# Designing a minibinder for a bacterial thioredoxin-like fold protein

The target is a bacterial thioredoxin-like fold domain-containing protein.

Target sequence: MGIVKIFYKDSCPMCPMAKKLKESLIEKDVGVVDFNVETVEGLAEATFYHVKAVPTVLVEDEKENWLGEWRGNVPHIEEVLTLVNGV

Starting binder: HNLSNLSKKEKRKLRRRIKRLLKKNLKKAYKAVKNASEAKKELVIELFKEIATIAKSQEEVTDSFFEVKTDQVIKEVLQ

Here is the predicted structure of the unmutated complex.
């Protein structure tokens, strides 16, 4: 099962939609970690993954292999579930 | 290339070390350029993305590697 990484910042107009996606994924028992890019820890993670735009949604498998991403937009939950479940 | 020789455990350890060193050295760089323009602060991040790419291609990364690169970033941004 994959893990979802969500990059955001507090002053981002599209980031409330990313928060709603996170909540919906958690309700489906999907592992989600979010990163506030305005913190040093979130910025380091964003730098590691070359994240520039927020919101960014990144999906990796349990071995940290890239499965998919959306940069500067928020996907529909079904797009994310397809990657997480390996369909 | 060199990453093909690392076990899964070694790859995760390397990634965690790179993230830790990025955190440490981004904090140092941001402190040093705190009064710089937003464009210069963005340049710091772009240069650190390049450093992270180089670090991911190596079998081992030292504190010294990041410290030298970070000092170079600060000098370039503040010149």
């Amino acid at each position: 099962m994959g893990i979802v990484k969500i990059f955001y910042k507090d002053s981002c107009p599209m980031c409330p939609m990313a928060k709603k996606l996170k909540e919906s994924l958690i309700e489906k028992d999907v592992g989600v970690v979010d990163f506030n890019v305005e913190t040093v820890e979130g910025l380091a993670e964003a730098t590691f993954y070359h994240v520039k735009a927020v919101p960014t949604v990144l999906v990796e498998d349990e071995k940290e292999n890239w499965l998919g991403e959306w940069r500067g937009n928020v996907p529909h939950i079904e797009e994310v579930l397809t990657l997480v479940n390996g369909v | 290339h060199n990453l093909s020789n690392l076990s899964k455990k070694e790859k995760r350890k390397l990634r965690r070390r790179i993230k830790r060193l990025l955190k440490k050295n981004l904090k140092k760089a941001y402190k040093a350029v705190k009064n710089a323009s937003e464009a210069k602060k963005e340049l710091v991040i772009e240069l650190f993305k390049e450093i992270a790419t180089i670090a991911k291609s190596q079998e081992e990364v030292t504190d010294s590697f990041f410290e030298v690169k970070t000092d170079q970033v600060i000098k370039e941004v503040l010149q």

Every structure and outcome here is a computed prediction, unverified by measurement.

## Where the binder's first two helices meet the target

Does p.Leu26Gly/p.Lys49Gln/p.Ser57Glu in the binder tend to improve or spoil binding?

Result: It is predicted to spoil it. In helix 1, Gly26 loses leucine's packing against target Leu43 and Ala44. In helix 2, Gln49 reaches target Lys52 but loses a backbone hydrogen bond to target His50. Position 57 makes no lasting contact. The starting design remains the current lead.

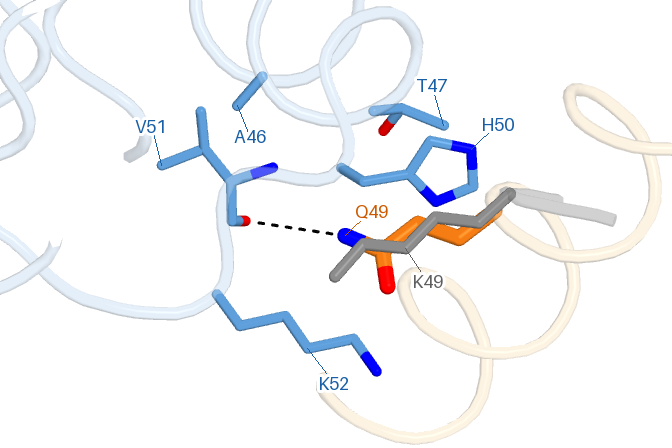
p.Lys49Gln near target His50 and Lys52, with the old side chain gray, the new one orange and target residues blue. Here and below, any dashes link polar atoms that lie close in one sampled model; the description keeps to bonds found in a majority of the models.

Should we worry about what p.Lys23Arg/p.Tyr30Val/p.Lys56Trp does to binding?

Result: Yes, binding is predicted to worsen greatly. Position 23 switches its salt bridge from target Glu41 to Glu45, and the smaller Val30 only grazes target Leu43. Trp56 gives up lysine's packing against target Phe48 and its hydrogen bond to that residue's backbone.

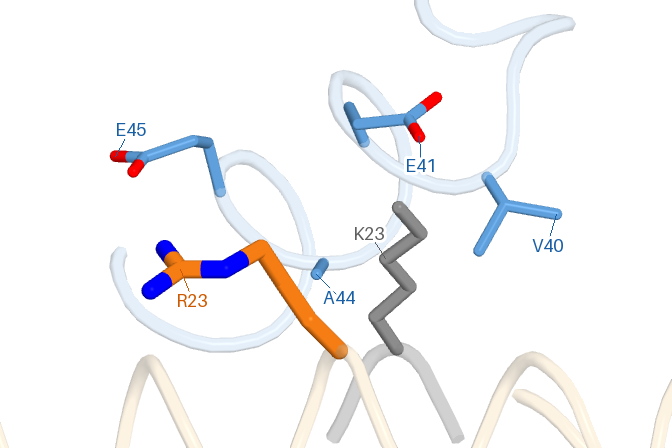
p.Lys23Arg beside target Glu41, Ala44 and Glu45.

Is p.Arg15His/p.Leu26Pro/p.Glu46Leu a gain-of-affinity mutant?

Result: No, predicted affinity falls sharply. The mutant cannot be placed reliably, so its contacts are unknown. It removes the arginine lying against target Phe48 and Glu64, and proline, lacking a backbone amide hydrogen, may disrupt helix 1.

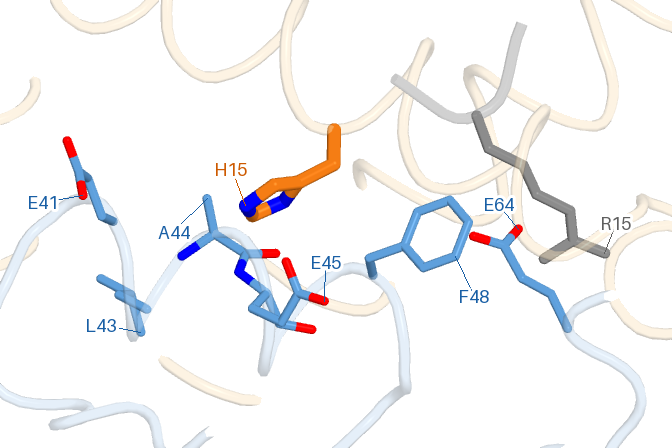
p.Arg15His overlaid on the earlier pose, near target Phe48 and Glu64.

If the current lead acquires p.Lys23Arg/p.Ile45Val/p.Lys49Met, which way does binding move?

Result: Upward, the model predicts, and this mutant becomes the current lead. Arg23 keeps the salt bridge to target Glu41 and adds contact with target Ala44, while Val45 still meets target Leu43. Met49 retains the packing against target Thr47 and His50 and the backbone hydrogen bond, and also reaches target Lys52. An uncharged chain may suit that positive neighbor better than lysine does.

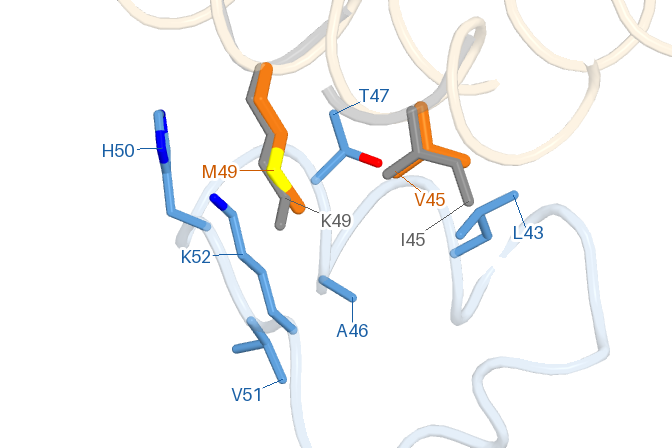
p.Lys49Met/p.Ile45Val near target Leu43, Thr47, His50 and Lys52.

## Along the target helix, from Val40 to Tyr49

Would you expect p.Arg23Lys/p.Asn25Tyr/p.Val45Ile to improve or spoil binding?

Result: It is predicted to do neither, so the current lead stays. Lys23 also pairs with target Glu41, Ile45 also meets target Leu43, and position 25 makes no stable contact. These two reversions point to Met49 as the source of the previous gain, though Tyr25 clouds the comparison.

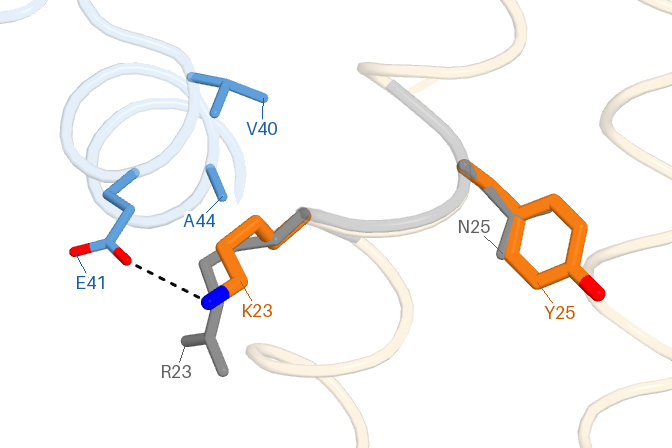
p.Arg23Lys/p.Asn25Tyr with target Val40, Glu41 and Ala44.

Is p.Asn25Tyr/p.Val45Ile/p.Ile54Val any cause for concern?

Result: No, modelled binding is about the same, and the current lead is kept. Positions 25 and 54 do not engage the target. Valine and isoleucine, both branched and nonpolar, seem interchangeable at position 45 against target Leu43.

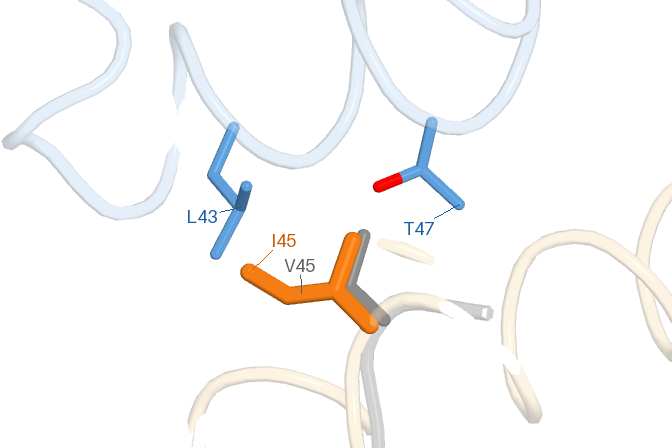
p.Val45Ile beside target Leu43 and Thr47.

Does p.Lys19Trp/p.Tyr30Phe/p.Glu46Gln raise affinity?

Result: No, computed affinity drops steeply. Lys19 forms a salt bridge with target Glu45, a hydrogen bond with target Tyr49, and packing against target Phe48. Of these partners Trp19 keeps only Glu45, without the charge pairing. Phe30 still meets target Leu43, and position 46 stays uninvolved, making Trp19 the likeliest cause.

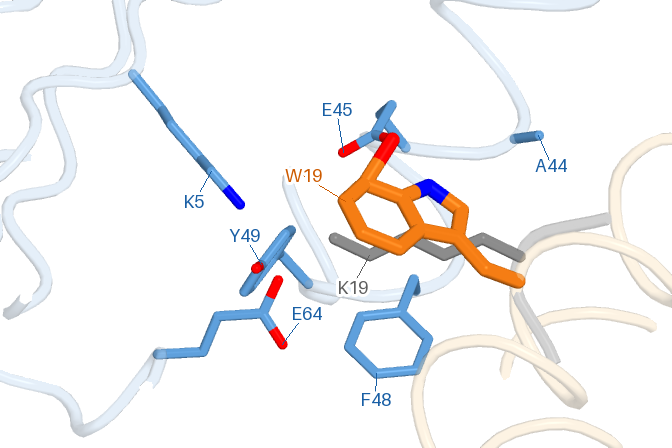
p.Lys19Trp among target Glu45, Phe48 and Tyr49.

## The target loops and the patch around Leu43

Suppose the current lead takes on p.Arg12Lys/p.Met49Gln/p.Ala55Val: where does binding go?

Result: Downward, by prediction. Gln49 keeps methionine's packing partners but again loses the backbone hydrogen bond to target His50, which may explain the decline. Position 12 only skims the target with either residue, and position 55 has no regular partner there.

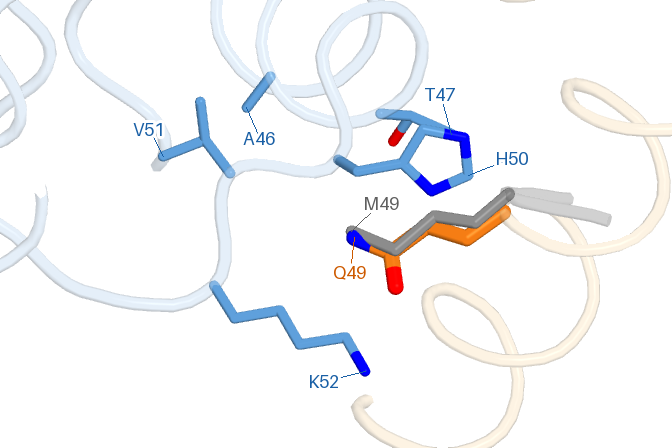
p.Met49Gln near target Thr47, His50 and Lys52.

Does p.Lys8Tyr/p.Leu26Val/p.Met49Lys tend to help or harm binding?

Result: It is predicted to harm it badly. Tyr8 replaces a like-charge encounter with target Lys63 by packing against it. However, Lys49 loses contact with target Lys52, and Val26, shorter and less suited to helices than leucine, loses target Ala44.

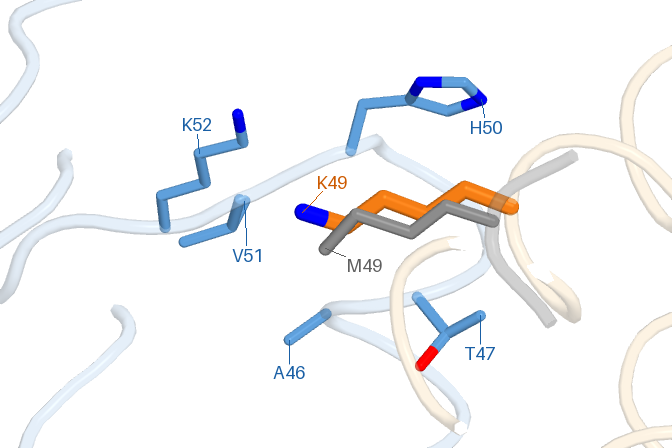
p.Met49Lys beside target Thr47, His50 and Lys52.

Should p.Lys8Ala/p.Tyr30Leu/p.Lys75Glu make us uneasy about binding?

Result: No, binding is expected to strengthen, and all three substitutions join the current lead. Ala8 removes the positive charge near target Lys63, plausibly easing repulsion. Leu30 touches target Leu43 more lightly than tyrosine does, while binder Leu26 gains packing against target Thr47. Glu75, in helix 3, makes no lasting contact. No single substitution can take the credit.

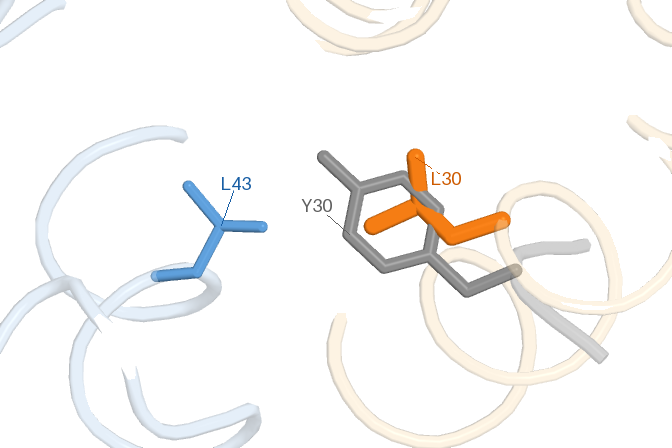
p.Tyr30Leu beside target Leu43.

Does p.Leu26Lys/p.Leu30His/p.Met49Ile bring a gain in affinity?

Result: No, predicted affinity is far lower. Without a dependable pose, contacts cannot explain why. Lysine may be costly where Leu26 covers target Leu43, Ala44 and Thr47, since burying a charge strips away its water.

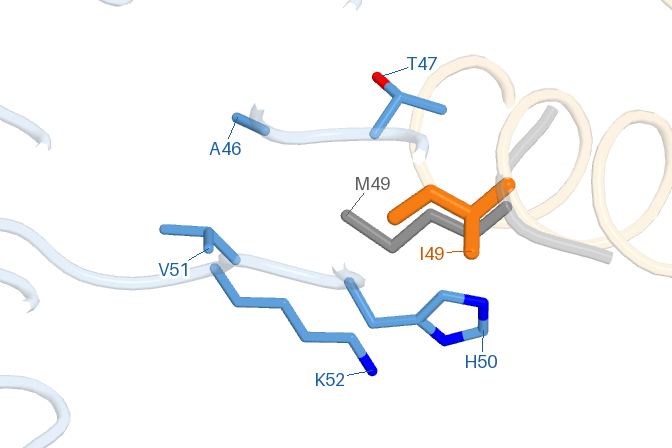
p.Met49Ile overlaid on the earlier pose, near target Thr47, His50 and Lys52.

## Target Phe48 and its surroundings

Imagine adding p.Lys19Tyr/p.Leu22Gln/p.Lys56Trp: in which direction does binding move?

Result: Far downward, according to the model. The binder shifts, with Tyr19 and Gln22 both leaving target Phe48 and the salt bridge to target Glu45 disappearing. Gln22 and Trp56 form new hydrogen bonds to target Thr47, but these apparently cannot compensate.

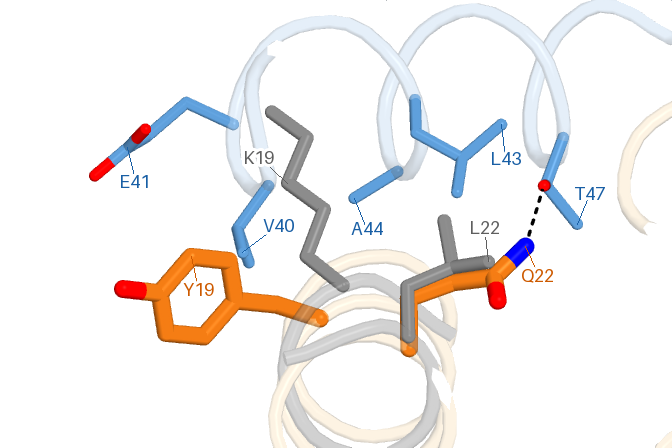
p.Lys19Tyr/p.Leu22Gln near target Glu41, Leu43 and Thr47, with the old binder overlaid on the new pose.

Is p.Leu22Val/p.Arg23Gly/p.Leu30Trp more likely to improve binding or spoil it?

Result: It is predicted to spoil it severely. The binder adopts a different pose. Val22 trades target Phe48 for Leu43 and Ala44, Gly23 loses nearly all of arginine's contact with target Val40 and Glu41, and Trp30 rests on target Glu38. The smaller residues may no longer hold helix 1 in place.

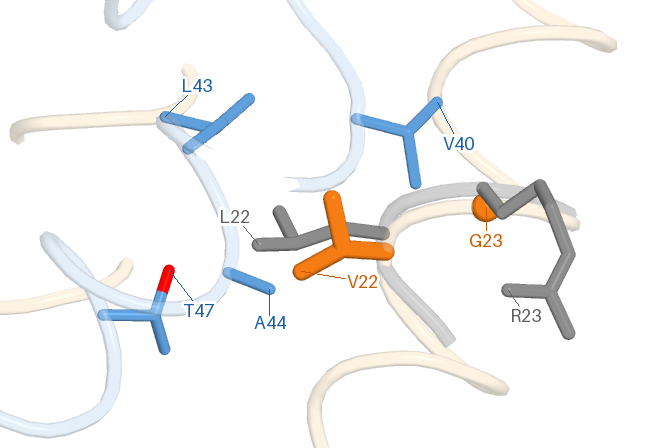
p.Leu22Val/p.Arg23Gly near target Val40, Leu43 and Ala44, with the old binder overlaid on the new pose.

Need we worry about p.Arg15Glu/p.Thr53Asn/p.Lys56Asn?

Result: Yes, modelled binding is much weaker. Glu15 turns arginine's salt bridge with target Glu64 into a meeting of negative charges. The shorter Asn56 still touches target Phe48 but loses the hydrogen bond to its backbone. Asn53 preserves threonine's hydrogen bond to target His50, so it seems the least likely cause.

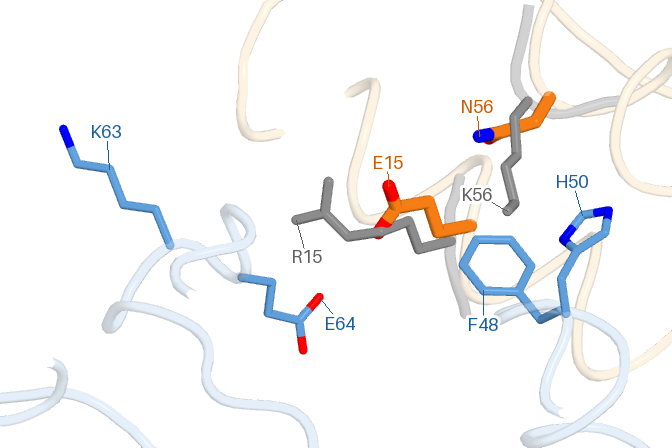
p.Arg15Glu/p.Lys56Asn with target Phe48, His50 and Glu64.

Is p.Arg23Lys/p.Phe48Arg/p.Met49Glu an affinity-raising mutant?

Result: No, computed affinity falls a long way. No trustworthy pose emerges, so any explanation is tentative. The binder's own Phe48 only brushes target Thr47 and may instead support the binder's fold. Charging both it and Met49 could unsettle helix 2.

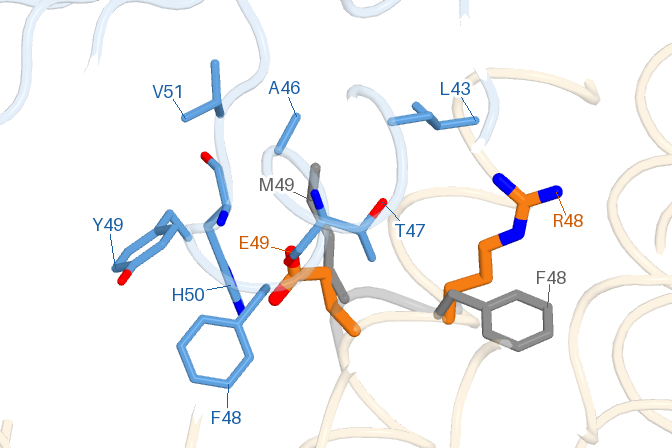
p.Met49Glu/p.Phe48Arg overlaid on the earlier pose, near target Thr47 and His50.

Were the current lead to acquire p.Arg15Gln/p.Ile18Leu/p.Lys56Gln, which way would binding go?

Result: Steeply downward, the model predicts. All three positions still touch target Phe48, and Gln56 keeps the hydrogen bond to its backbone. Gln15 hydrogen-bonds to target Tyr49 and Glu64 but cannot form arginine's salt bridge, and binder Leu26 loses target Thr47. With so much contact preserved, the lost positive charges may matter.

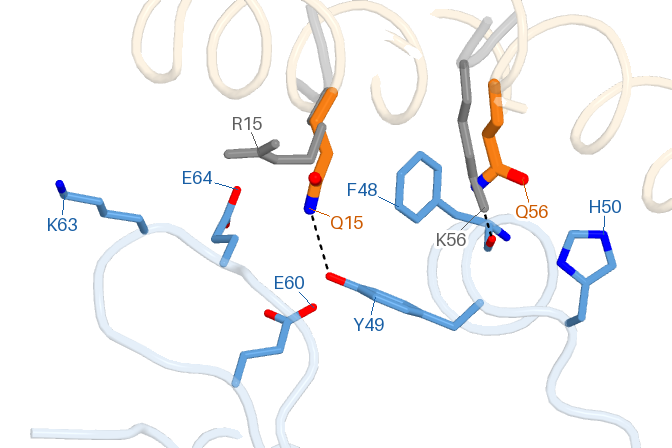
p.Arg15Gln/p.Lys56Gln with target Phe48, Tyr49 and Glu64.

Does p.Arg15Val/p.Arg23Trp/p.Met49Lys tend to strengthen or weaken binding?

Result: It is expected to weaken it greatly. Val15 keeps target Phe48 but loses the salt bridge to target Glu64 and the hydrogen bond to the backbone of target Lys63. Trp23 still covers target Val40 and Glu41, while Lys49 again loses target Lys52.

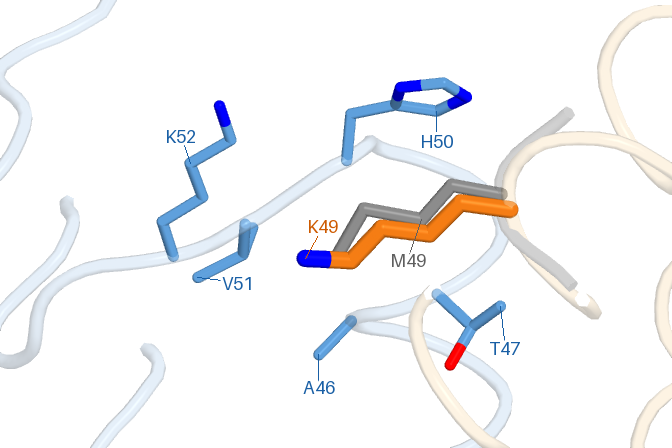
p.Met49Lys near target Thr47, His50 and Lys52.

## The whole interface

The best design carries p.Lys8Ala/p.Lys23Arg/p.Tyr30Leu/p.Ile45Val/p.Lys49Met/p.Lys75Glu. It is predicted to bind far better than the starting design, through a confidently modelled interface.

Final binder: HNLSNLSAKEKRKLRRRIKRLLRKNLKKALKAVKNASEAKKELVVELFMEIATIAKSQEEVTDSFFEVKTDQVIEEVLQ

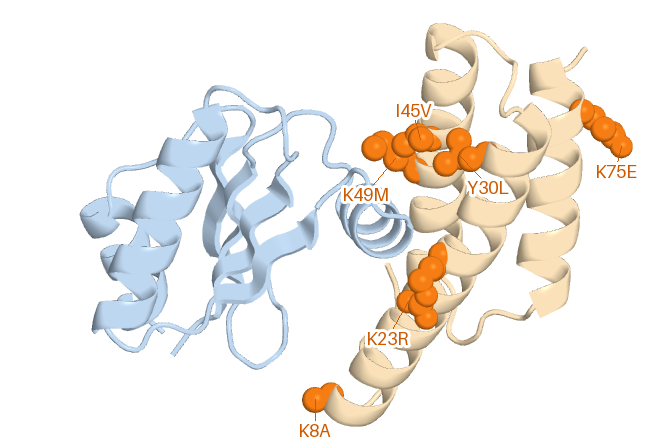
The final complex, with the target pale blue, the binder pale orange and the substituted side chains as orange spheres.

What, then, does this target want? The predictions favor surrounding target Phe48 with the binder's nonpolar Ile18 and Leu22 and its long, positive Arg15, Lys19 and Lys56. Those long side chains serve twice, packing against the aromatic residue while their tips reach target Glu64, Glu45 and the Phe48 backbone, respectively.

They also favor leucine at binder position 26 against the target helix, methionine at 49 beside target His50 and Lys52, and a hydrogen-bonding residue such as threonine at 53. Position 23 accepts lysine or arginine, and position 45 valine or isoleucine. An uncharged position 8 may help near target Lys63.

Because the substitutions come in groups, individual lessons remain inferences. Still, the predictions argue against removing the positive charge at binder positions 15, 19 or 56, shrinking Leu22 or Leu26 or making them polar, putting glycine or proline in the middle of helix 1, and losing the backbone hydrogen bond between position 49 and target His50.